Engineer: The target is a transposase from Flavobacteriaceae, with this sequence: MKYQPFETGHYFHIYNRGNNNENIFLEKENYTYFLKLMKKYLLQVSNIYSYCLLPNHFHILLKFKEDSEFQVDKKEKKPVLHQPFSNMLNAYTKSINKRYNRKGSLFQEHLKRIKITEEQYFFKSDYIREHKSIAPSN

The starting design is a 75-residue minibinder: MLFTIYIDENGDEYLLYLSDDPNTVYAEKDGEVEEVPLSELLDPEKAIFGFVDEDGEESEIYYDSKEKRFIRVKK

This is the structural model for those sequences.
């Protein structure tokens, strides 16, 4: 299965988990540090709309910045959208390895992603509100 | 607003949309929608959830284990 490439100007649901479903967050401080890294690395290329940090996996919903927000005036290299994620996860792994005296990779290979259409993001919300009264309790 | 995607043990994907009630979400699959307790989908006690609303303000979602309810707190 090929992973869908990241695309500027589009919404993506991005997720990954620990190797062997083992916990990637061991203490409360680990969650806080991961959030700090998300802001440091991911805001360079995206706007973040939600996150779910769970003991053994995470989910992030974001929209990558538009091409025009990366427009190069001096022939600078177009940003590689996956690189901030690699940098973030590597920094987190290094910190966890150092803090808990462990070695090796923490996250499963390949960052999983699902492209979200604007219709799914906006219309589904409006649709659900319109049909709120149709979902009776049984 | 879309909150996240829940992927069950069979690999089935459900779009989870925020509701006005912090304790529930709307779960959508193949056009069918059900309002479900958030606690049924996620073990809340060691999880951290957050979202950015339409005004651009960040909120965190916490679980109060004594009251057995989720609380939304603006940052």
């Amino acid at each position: 299965m090929k992973y869908q490439p990241f695309e500027t100007g589009h919404y993506f649901h991005i997720y990954n988990r620990g190797n062997n479903n083992e916990n990637i967050f061991l203490e409360k401080e680990n969650y806080t540090y991961f959030l700090k890294l998300m802001k440091k690395y991911l805001l360079q290329v995206s706007n973040i709309y939600s996150y779910c940090l769970l003991p053994n996996h995470f989910h992030i919903l974001l929209k990558f910045k538009e091409d025009s927000e990366f427009q190069v005036d001096k022939k600078e290299k177009k940003p590689v959208l996956h690189q901030p994620f690699s940098n973030m996860l590597n920094a987190y792994t290094k910190s966890i390895n150092k803090r808990y005296n462990r070695k090796g990779s923490l996250f499963q290979e390949h960052l999983k992603r699902i492209k979200i259409t604007e219709e799914q993001y906006f219309f589904k919300s409006d649709y659900i509100r319109e049909h709120k009264s149709i979902a009776p309790s049984n | 607003m879309l909150f996240t995607i829940y992927i069950d043990e069979n690999g089935d994907e459900y779009l989870l949309y925020l509701s006005d009630d912090p304790n529930t979400v709307y779960a959508e699959k193949d056009g069918e929608v059900e309002e479900v307790p958030l606690s049924e989908l996620l073990d809340p006690e060691k999880a951290i959830f957050g979202f950015v609303d339409e005004d651009g303000e960040e909120s965190e979602i916490y679980y109060d284990s004594k009251e057995k309810r989720f609380i939304r707190v603006k940052k």

How does it sit on the target?

Analyst: All structures and binding effects described here are computed predictions, with no laboratory measurement behind them. The binder's fifth strand pairs with a target strand, its I48, G50 and V52 making backbone hydrogen bonds to target L53, Y51 and Y49. On the binder's first strand, I5 rests against target H13 and I114. Binder L2 lies against target L61, I116 and Y121, while binder Y17, Y26 and V33 gather around target I128.

Engineer: Do the loop replacements L42Y and A47V impair binding?

Analyst: No, they greatly improve predicted binding, and this design becomes the running best. Both positions keep their contact with target L54, and the tyrosine also reaches target C52. The larger side chains may cover this nonpolar patch better, outweighing lost hydrogen bonds to target Y31 and Y51, though neither replacement can be credited alone.

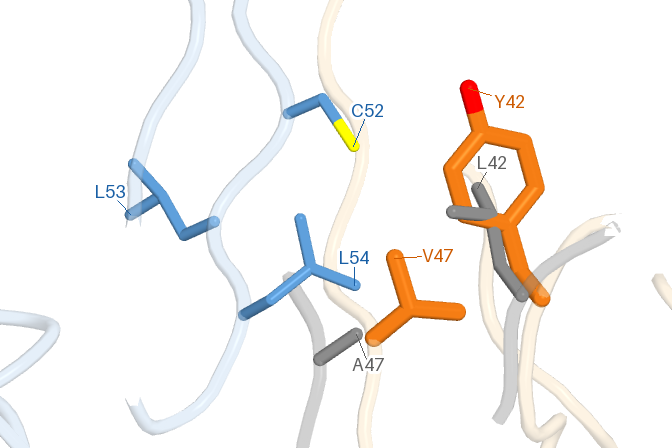
Binder replacements L42Y and A47V beside target C52, L53 and L54, with old side chains gray, new ones orange and target residues blue. Dashes in these pictures mark polar contacts in a single prediction; the description keeps to bonds found in a majority of the models.

Engineer: Building on that, how do I5S and E28W alter the interaction?

Analyst: The predicted interaction is greatly diminished. Serine hydrogen-bonds to target H13 but gives up isoleucine's contact with target I114, suggesting that polar bonds cannot replace nonpolar bulk here. Binder position 28, on the third strand, has no lasting contact before or after.

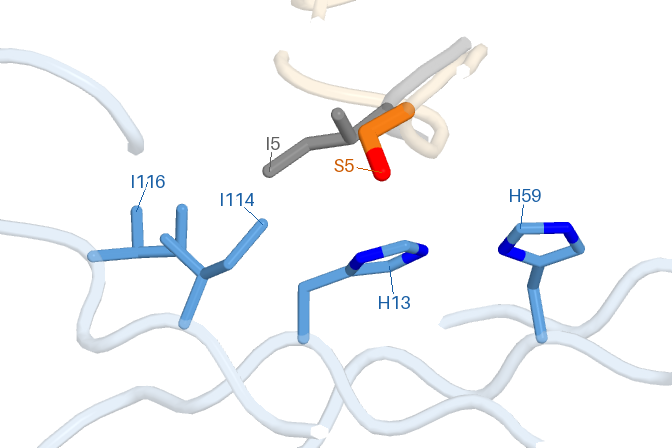
Binder I5S among target H13, H59, I114 and I116.

Engineer: Do F49M and V52G, on the fifth strand, improve affinity?

Analyst: No, predicted affinity is about steady, so neither is kept. Methionine lies against target C52 as phenylalanine does. Glycine loses valine's packing against target Y49 but retains the backbone hydrogen bond, which needs no side chain.

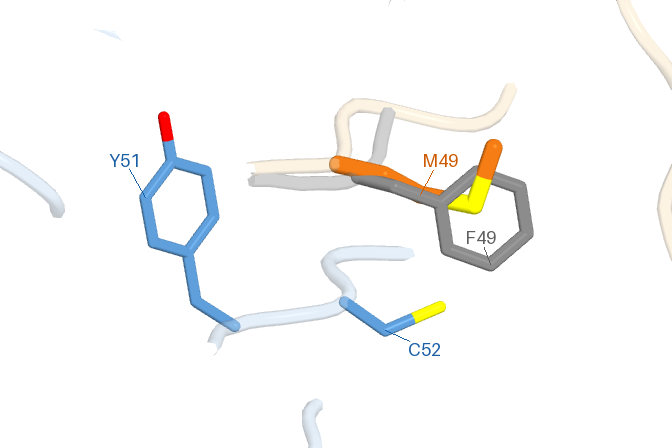
Binder F49M beside target Y51 and C52.

Engineer: Do I5L, I7Y and E58W impair binding?

Analyst: No, predicted binding stays level with the running best. Leucine preserves the contacts with target H13 and I114, and tyrosine touches target H59 as well as Y15. The sixth-strand tryptophan spreads across target I48 through Y51, while binder F51 loses target S50. The added contacts bring no clear net gain.

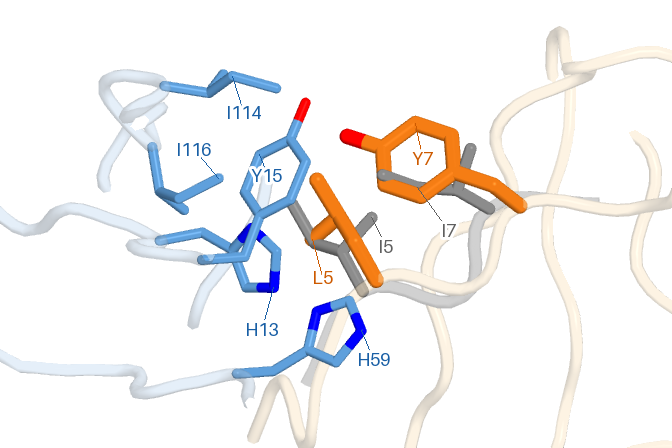
Binder I5L and I7Y with target H13, Y15, H59, I114 and I116.

Engineer: State how E32F and V33M, on the fourth strand, alter the interaction.

Analyst: They leave the modelled interaction essentially unaltered. Methionine settles against target I128, which valine only grazes in the running best. Neither glutamate nor phenylalanine at binder position 32 engages the target consistently.

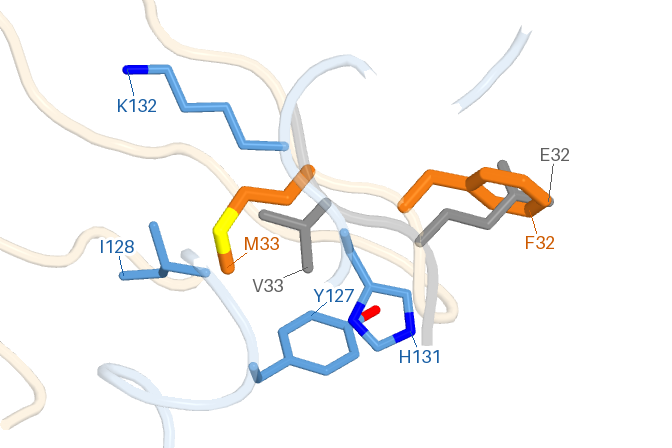
Binder E32F and V33M with target Y127, I128, H131 and K132.

Engineer: Tell me whether K46E and F49Y improve affinity.

Analyst: No, predicted affinity drops sharply. Binder position 46 still touches target P55, and position 49 still touches target C52. Elsewhere, binder Y17 loses target I128 and binder E28 gains target F123. The new hydroxyl might be costly to bury, but the contacts offer no clear explanation.

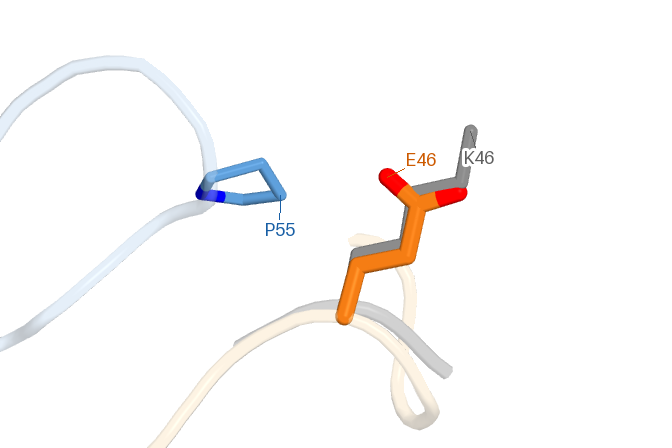
Binder K46E beside target P55.

Engineer: Do Y26L, G50L and V52L impair binding?

Analyst: Yes, predicted binding is severely impaired. In the running best, binder Y26 meets target I128, and binder G50 and V52 pair with the target strand. The new design cannot be placed reliably, so its contacts are unknown. Crowding along the paired strands is one possible cause.

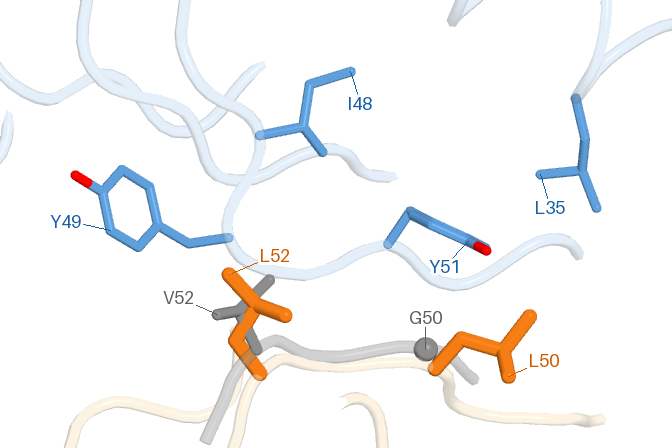
Binder G50L and V52L with target L35, I48, Y49 and Y51.

Engineer: How do E13V and Y26F alter the interaction?

Analyst: The computed interaction is about the same. Binder position 13, on the second strand, only brushes target I114 either way. Phenylalanine keeps the third strand's contact with target I128, suggesting that the tyrosine hydroxyl is dispensable.

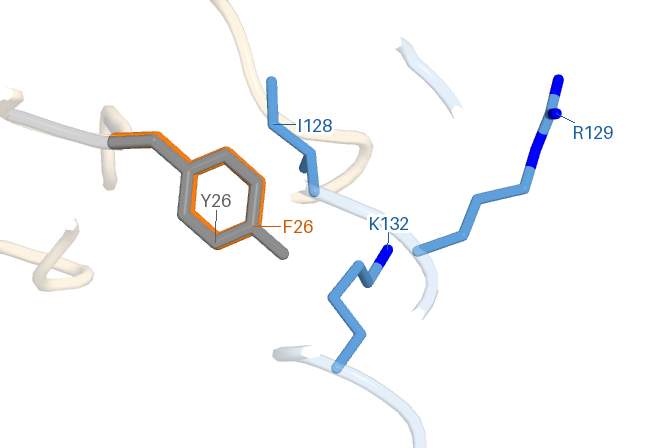
Binder Y26F near target I128, R129 and K132.

Engineer: Is affinity improved by V52H and E58K?

Analyst: No, predicted affinity drops. Histidine keeps the strand pairing and adds a hydrogen bond to the backbone of target I48, but loses valine's packing on target Y49. Lysine gives up glutamate's faint contact with target K39 and may be repelled by that positive charge. Either replacement could be responsible.

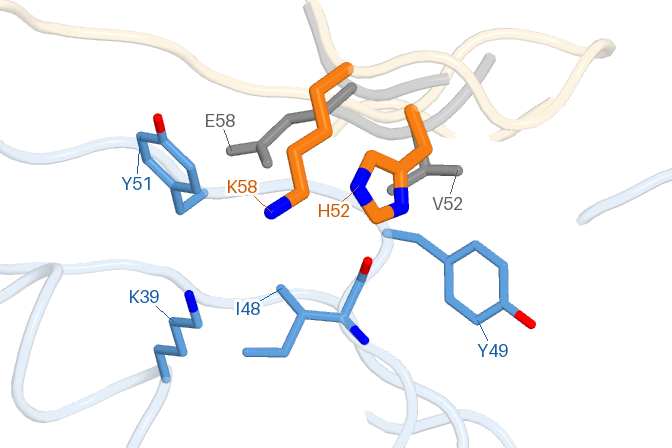
Binder V52H and E58K with target K39, I48, Y49 and Y51.

Engineer: Do L15Y and G50M impair binding?

Analyst: Yes, binding is predicted to suffer. The second-strand tyrosine keeps target Q120 and adds I116. Methionine retains the backbone bond to target Y51 and presses against target S50 and Y51, while binder F51 loses its contact with S50. A side chain at binder position 50 may disturb the strands' fit, which would also agree with the G50L design.

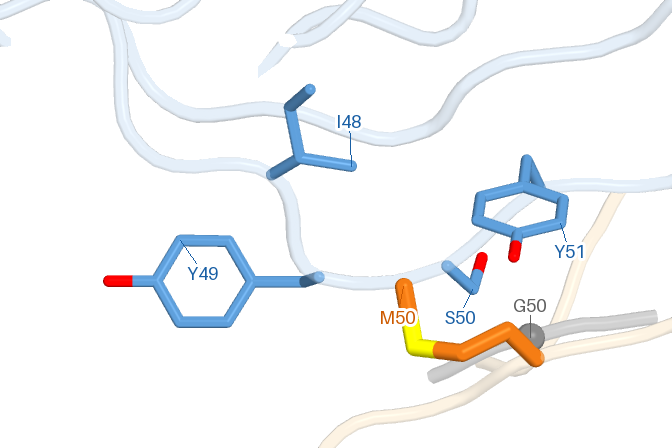
Binder G50M beside target I48, Y49, S50 and Y51.

Engineer: State how T4Y, E13M and Y26Q alter the interaction.

Analyst: The predicted interaction is much diminished, and no dependable bound arrangement emerges. In the running best, binder T4 skims target H13 and H59, and binder E13 skims target I114. Tyrosine may be too large at position 4, or glutamine may poorly replace the ring against target I128, but these effects cannot be separated.

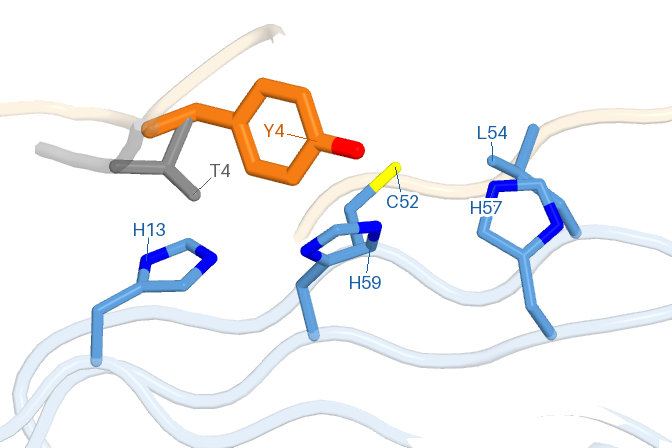
Binder T4Y with target H13, C52, L54, H57 and H59.

Engineer: Do F3L, E28Y and K46E improve affinity?

Analyst: Yes, predicted affinity improves, and all three join the running best. Leucine keeps the backbone hydrogen bond to target S50 but loses phenylalanine's packing there. Binder Y28 reaches target F123, a plausible aromatic pairing where glutamate has no stable partner, though its contribution is not isolated. Binder E46 still touches target P55, and its presence here shifts suspicion for the earlier K46E and F49Y loss toward F49Y.

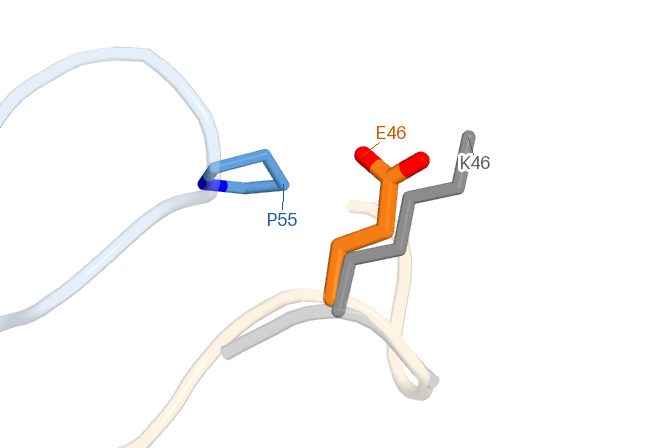
Binder K46E next to target P55.

Engineer: On this new running best, do I5V and D20Q impair binding?

Analyst: No, predicted binding is left intact. Valine loses target I114 but stays against target H13 and gains a backbone hydrogen bond to it. Since serine also loses I114, nonpolar character may matter more than that particular contact. Binder loop position 20 has no regular target partner in either form.

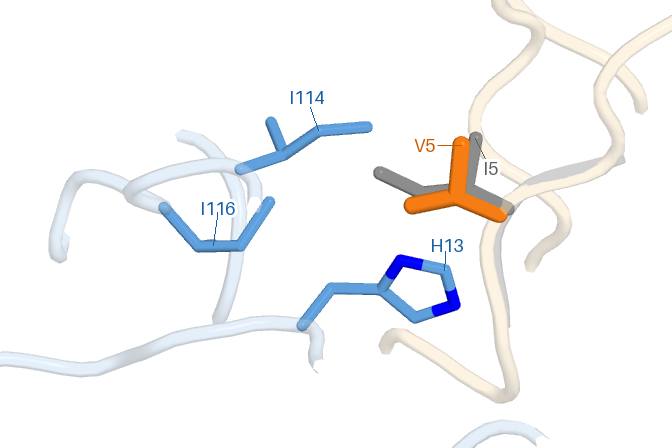
Binder I5V with target H13, I114 and I116.

Engineer: How do I5G and K75F alter the interaction?

Analyst: The modelled interaction is greatly diminished. Glycine scarcely reaches target H13 and H59, and isoleucine's packing is gone. Binder L2 also loses its backbone bond to target Y121, and binder V52 its packing on target Y49. Phenylalanine at the binder's end removes a positive charge near target K39 without finding a partner. The emptied space at position 5 seems the likelier cause.

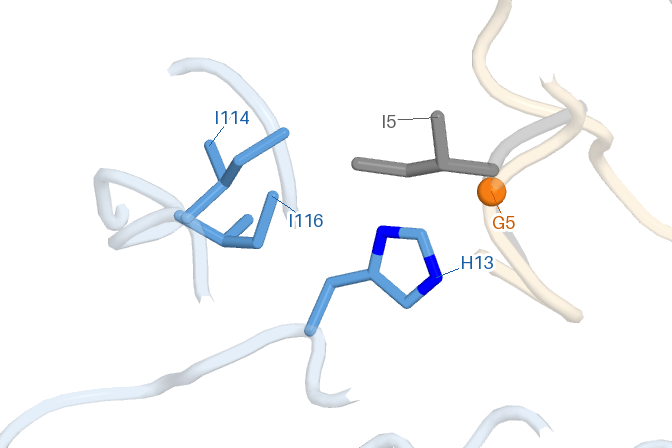
Binder I5G with target H13, I114 and I116.

Engineer: Tell me whether E60Y and K75M improve affinity.

Analyst: No, expected affinity is roughly steady. On the sixth strand, tyrosine trades glutamate's hydrogen bond with target Y51 for packing against it. Methionine removes the like charge near target K39 but makes no lasting contact.

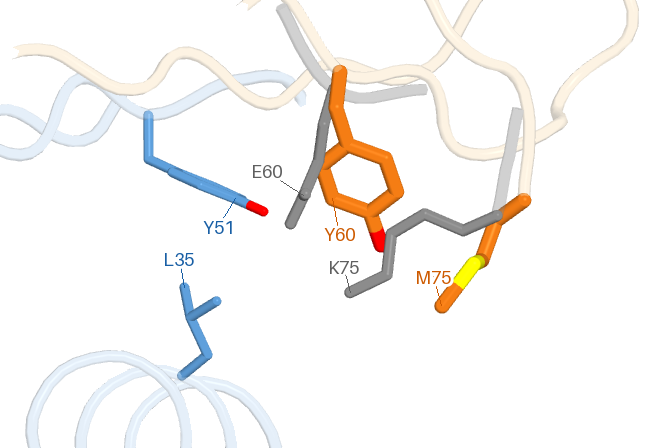
Binder E60Y and K75M with target L35 and Y51.

Engineer: Do I48Y and K75W impair binding?

Analyst: No, computed binding is about unchanged. Tyrosine keeps the backbone bond to target L53 while its packing moves from target Y31 to Y51 and L53. Binder E60 loses its hydrogen bond to target Y51, and binder T4 loses target C52, so gains and losses may cancel. Tryptophan removes lysine's charge without settling on the target.

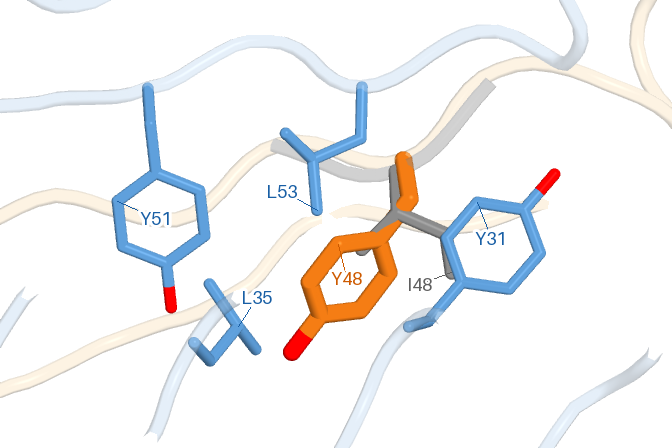
Binder I48Y among target Y31, L35, Y51 and L53.

Engineer: State how T4Q and K75M alter the interaction.

Analyst: The predicted interaction is diminished. Glutamine keeps threonine's contact with target C52 and adds packing and a hydrogen bond with target H59, but binder L2 loses its backbone bond to target Y121. Methionine again finds no partner and is tolerated alongside E60Y, so the longer side chain at position 4 may be shifting the start of the binder chain.

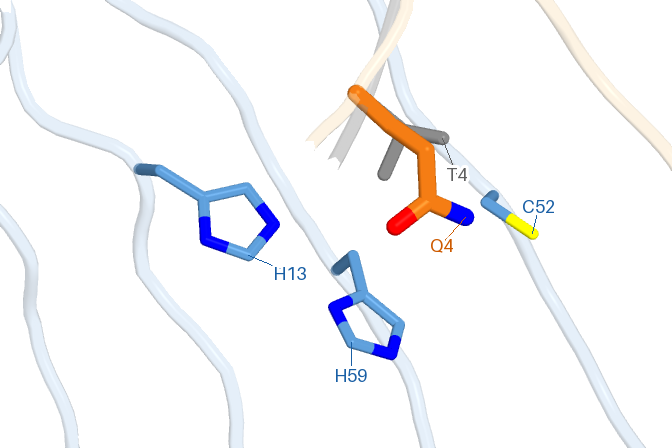
Binder T4Q with target H13, C52 and H59.

Engineer: Which design is best overall?

Analyst: The one carrying F3L, E28Y, L42Y, K46E and A47V. It is predicted to bind far better than the start, with a confidently modelled interface. Its sequence is: MLLTIYIDENGDEYLLYLSDDPNTVYAYKDGEVEEVPLSELYDPEEVIFGFVDEDGEESEIYYDSKEKRFIRVKK

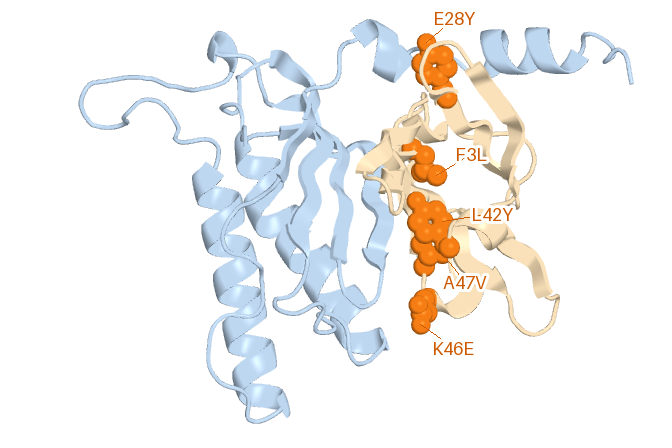
The whole final complex, with the target pale blue, the binder pale orange and side chains that differ from the start as orange spheres.

Engineer: What does this target want from a binder?

Analyst: The predictions favor a paired strand surrounded by nonpolar packing. Binder positions 48, 50 and 52 supply the backbone bonds, with glycine preferred at 50. Position 5 appears to need an aliphatic side chain against target H13, whether isoleucine, leucine or valine. Position 26 suits an aromatic ring against target I128, and position 49 accepts phenylalanine or methionine against target C52. The gains come with binder Y42 and V47 over target L54, and with the set that places binder Y28 on target F123.

The predictions disfavor designs with serine or glycine at binder position 5, larger residues at 4 or 50, no ring at 26, tyrosine at 49, or histidine at 52 together with lysine at 58. Each is an inference from grouped replacements. Extra contacts alone do not ensure better predicted binding, especially when they come at the cost of existing packing or backbone bonds.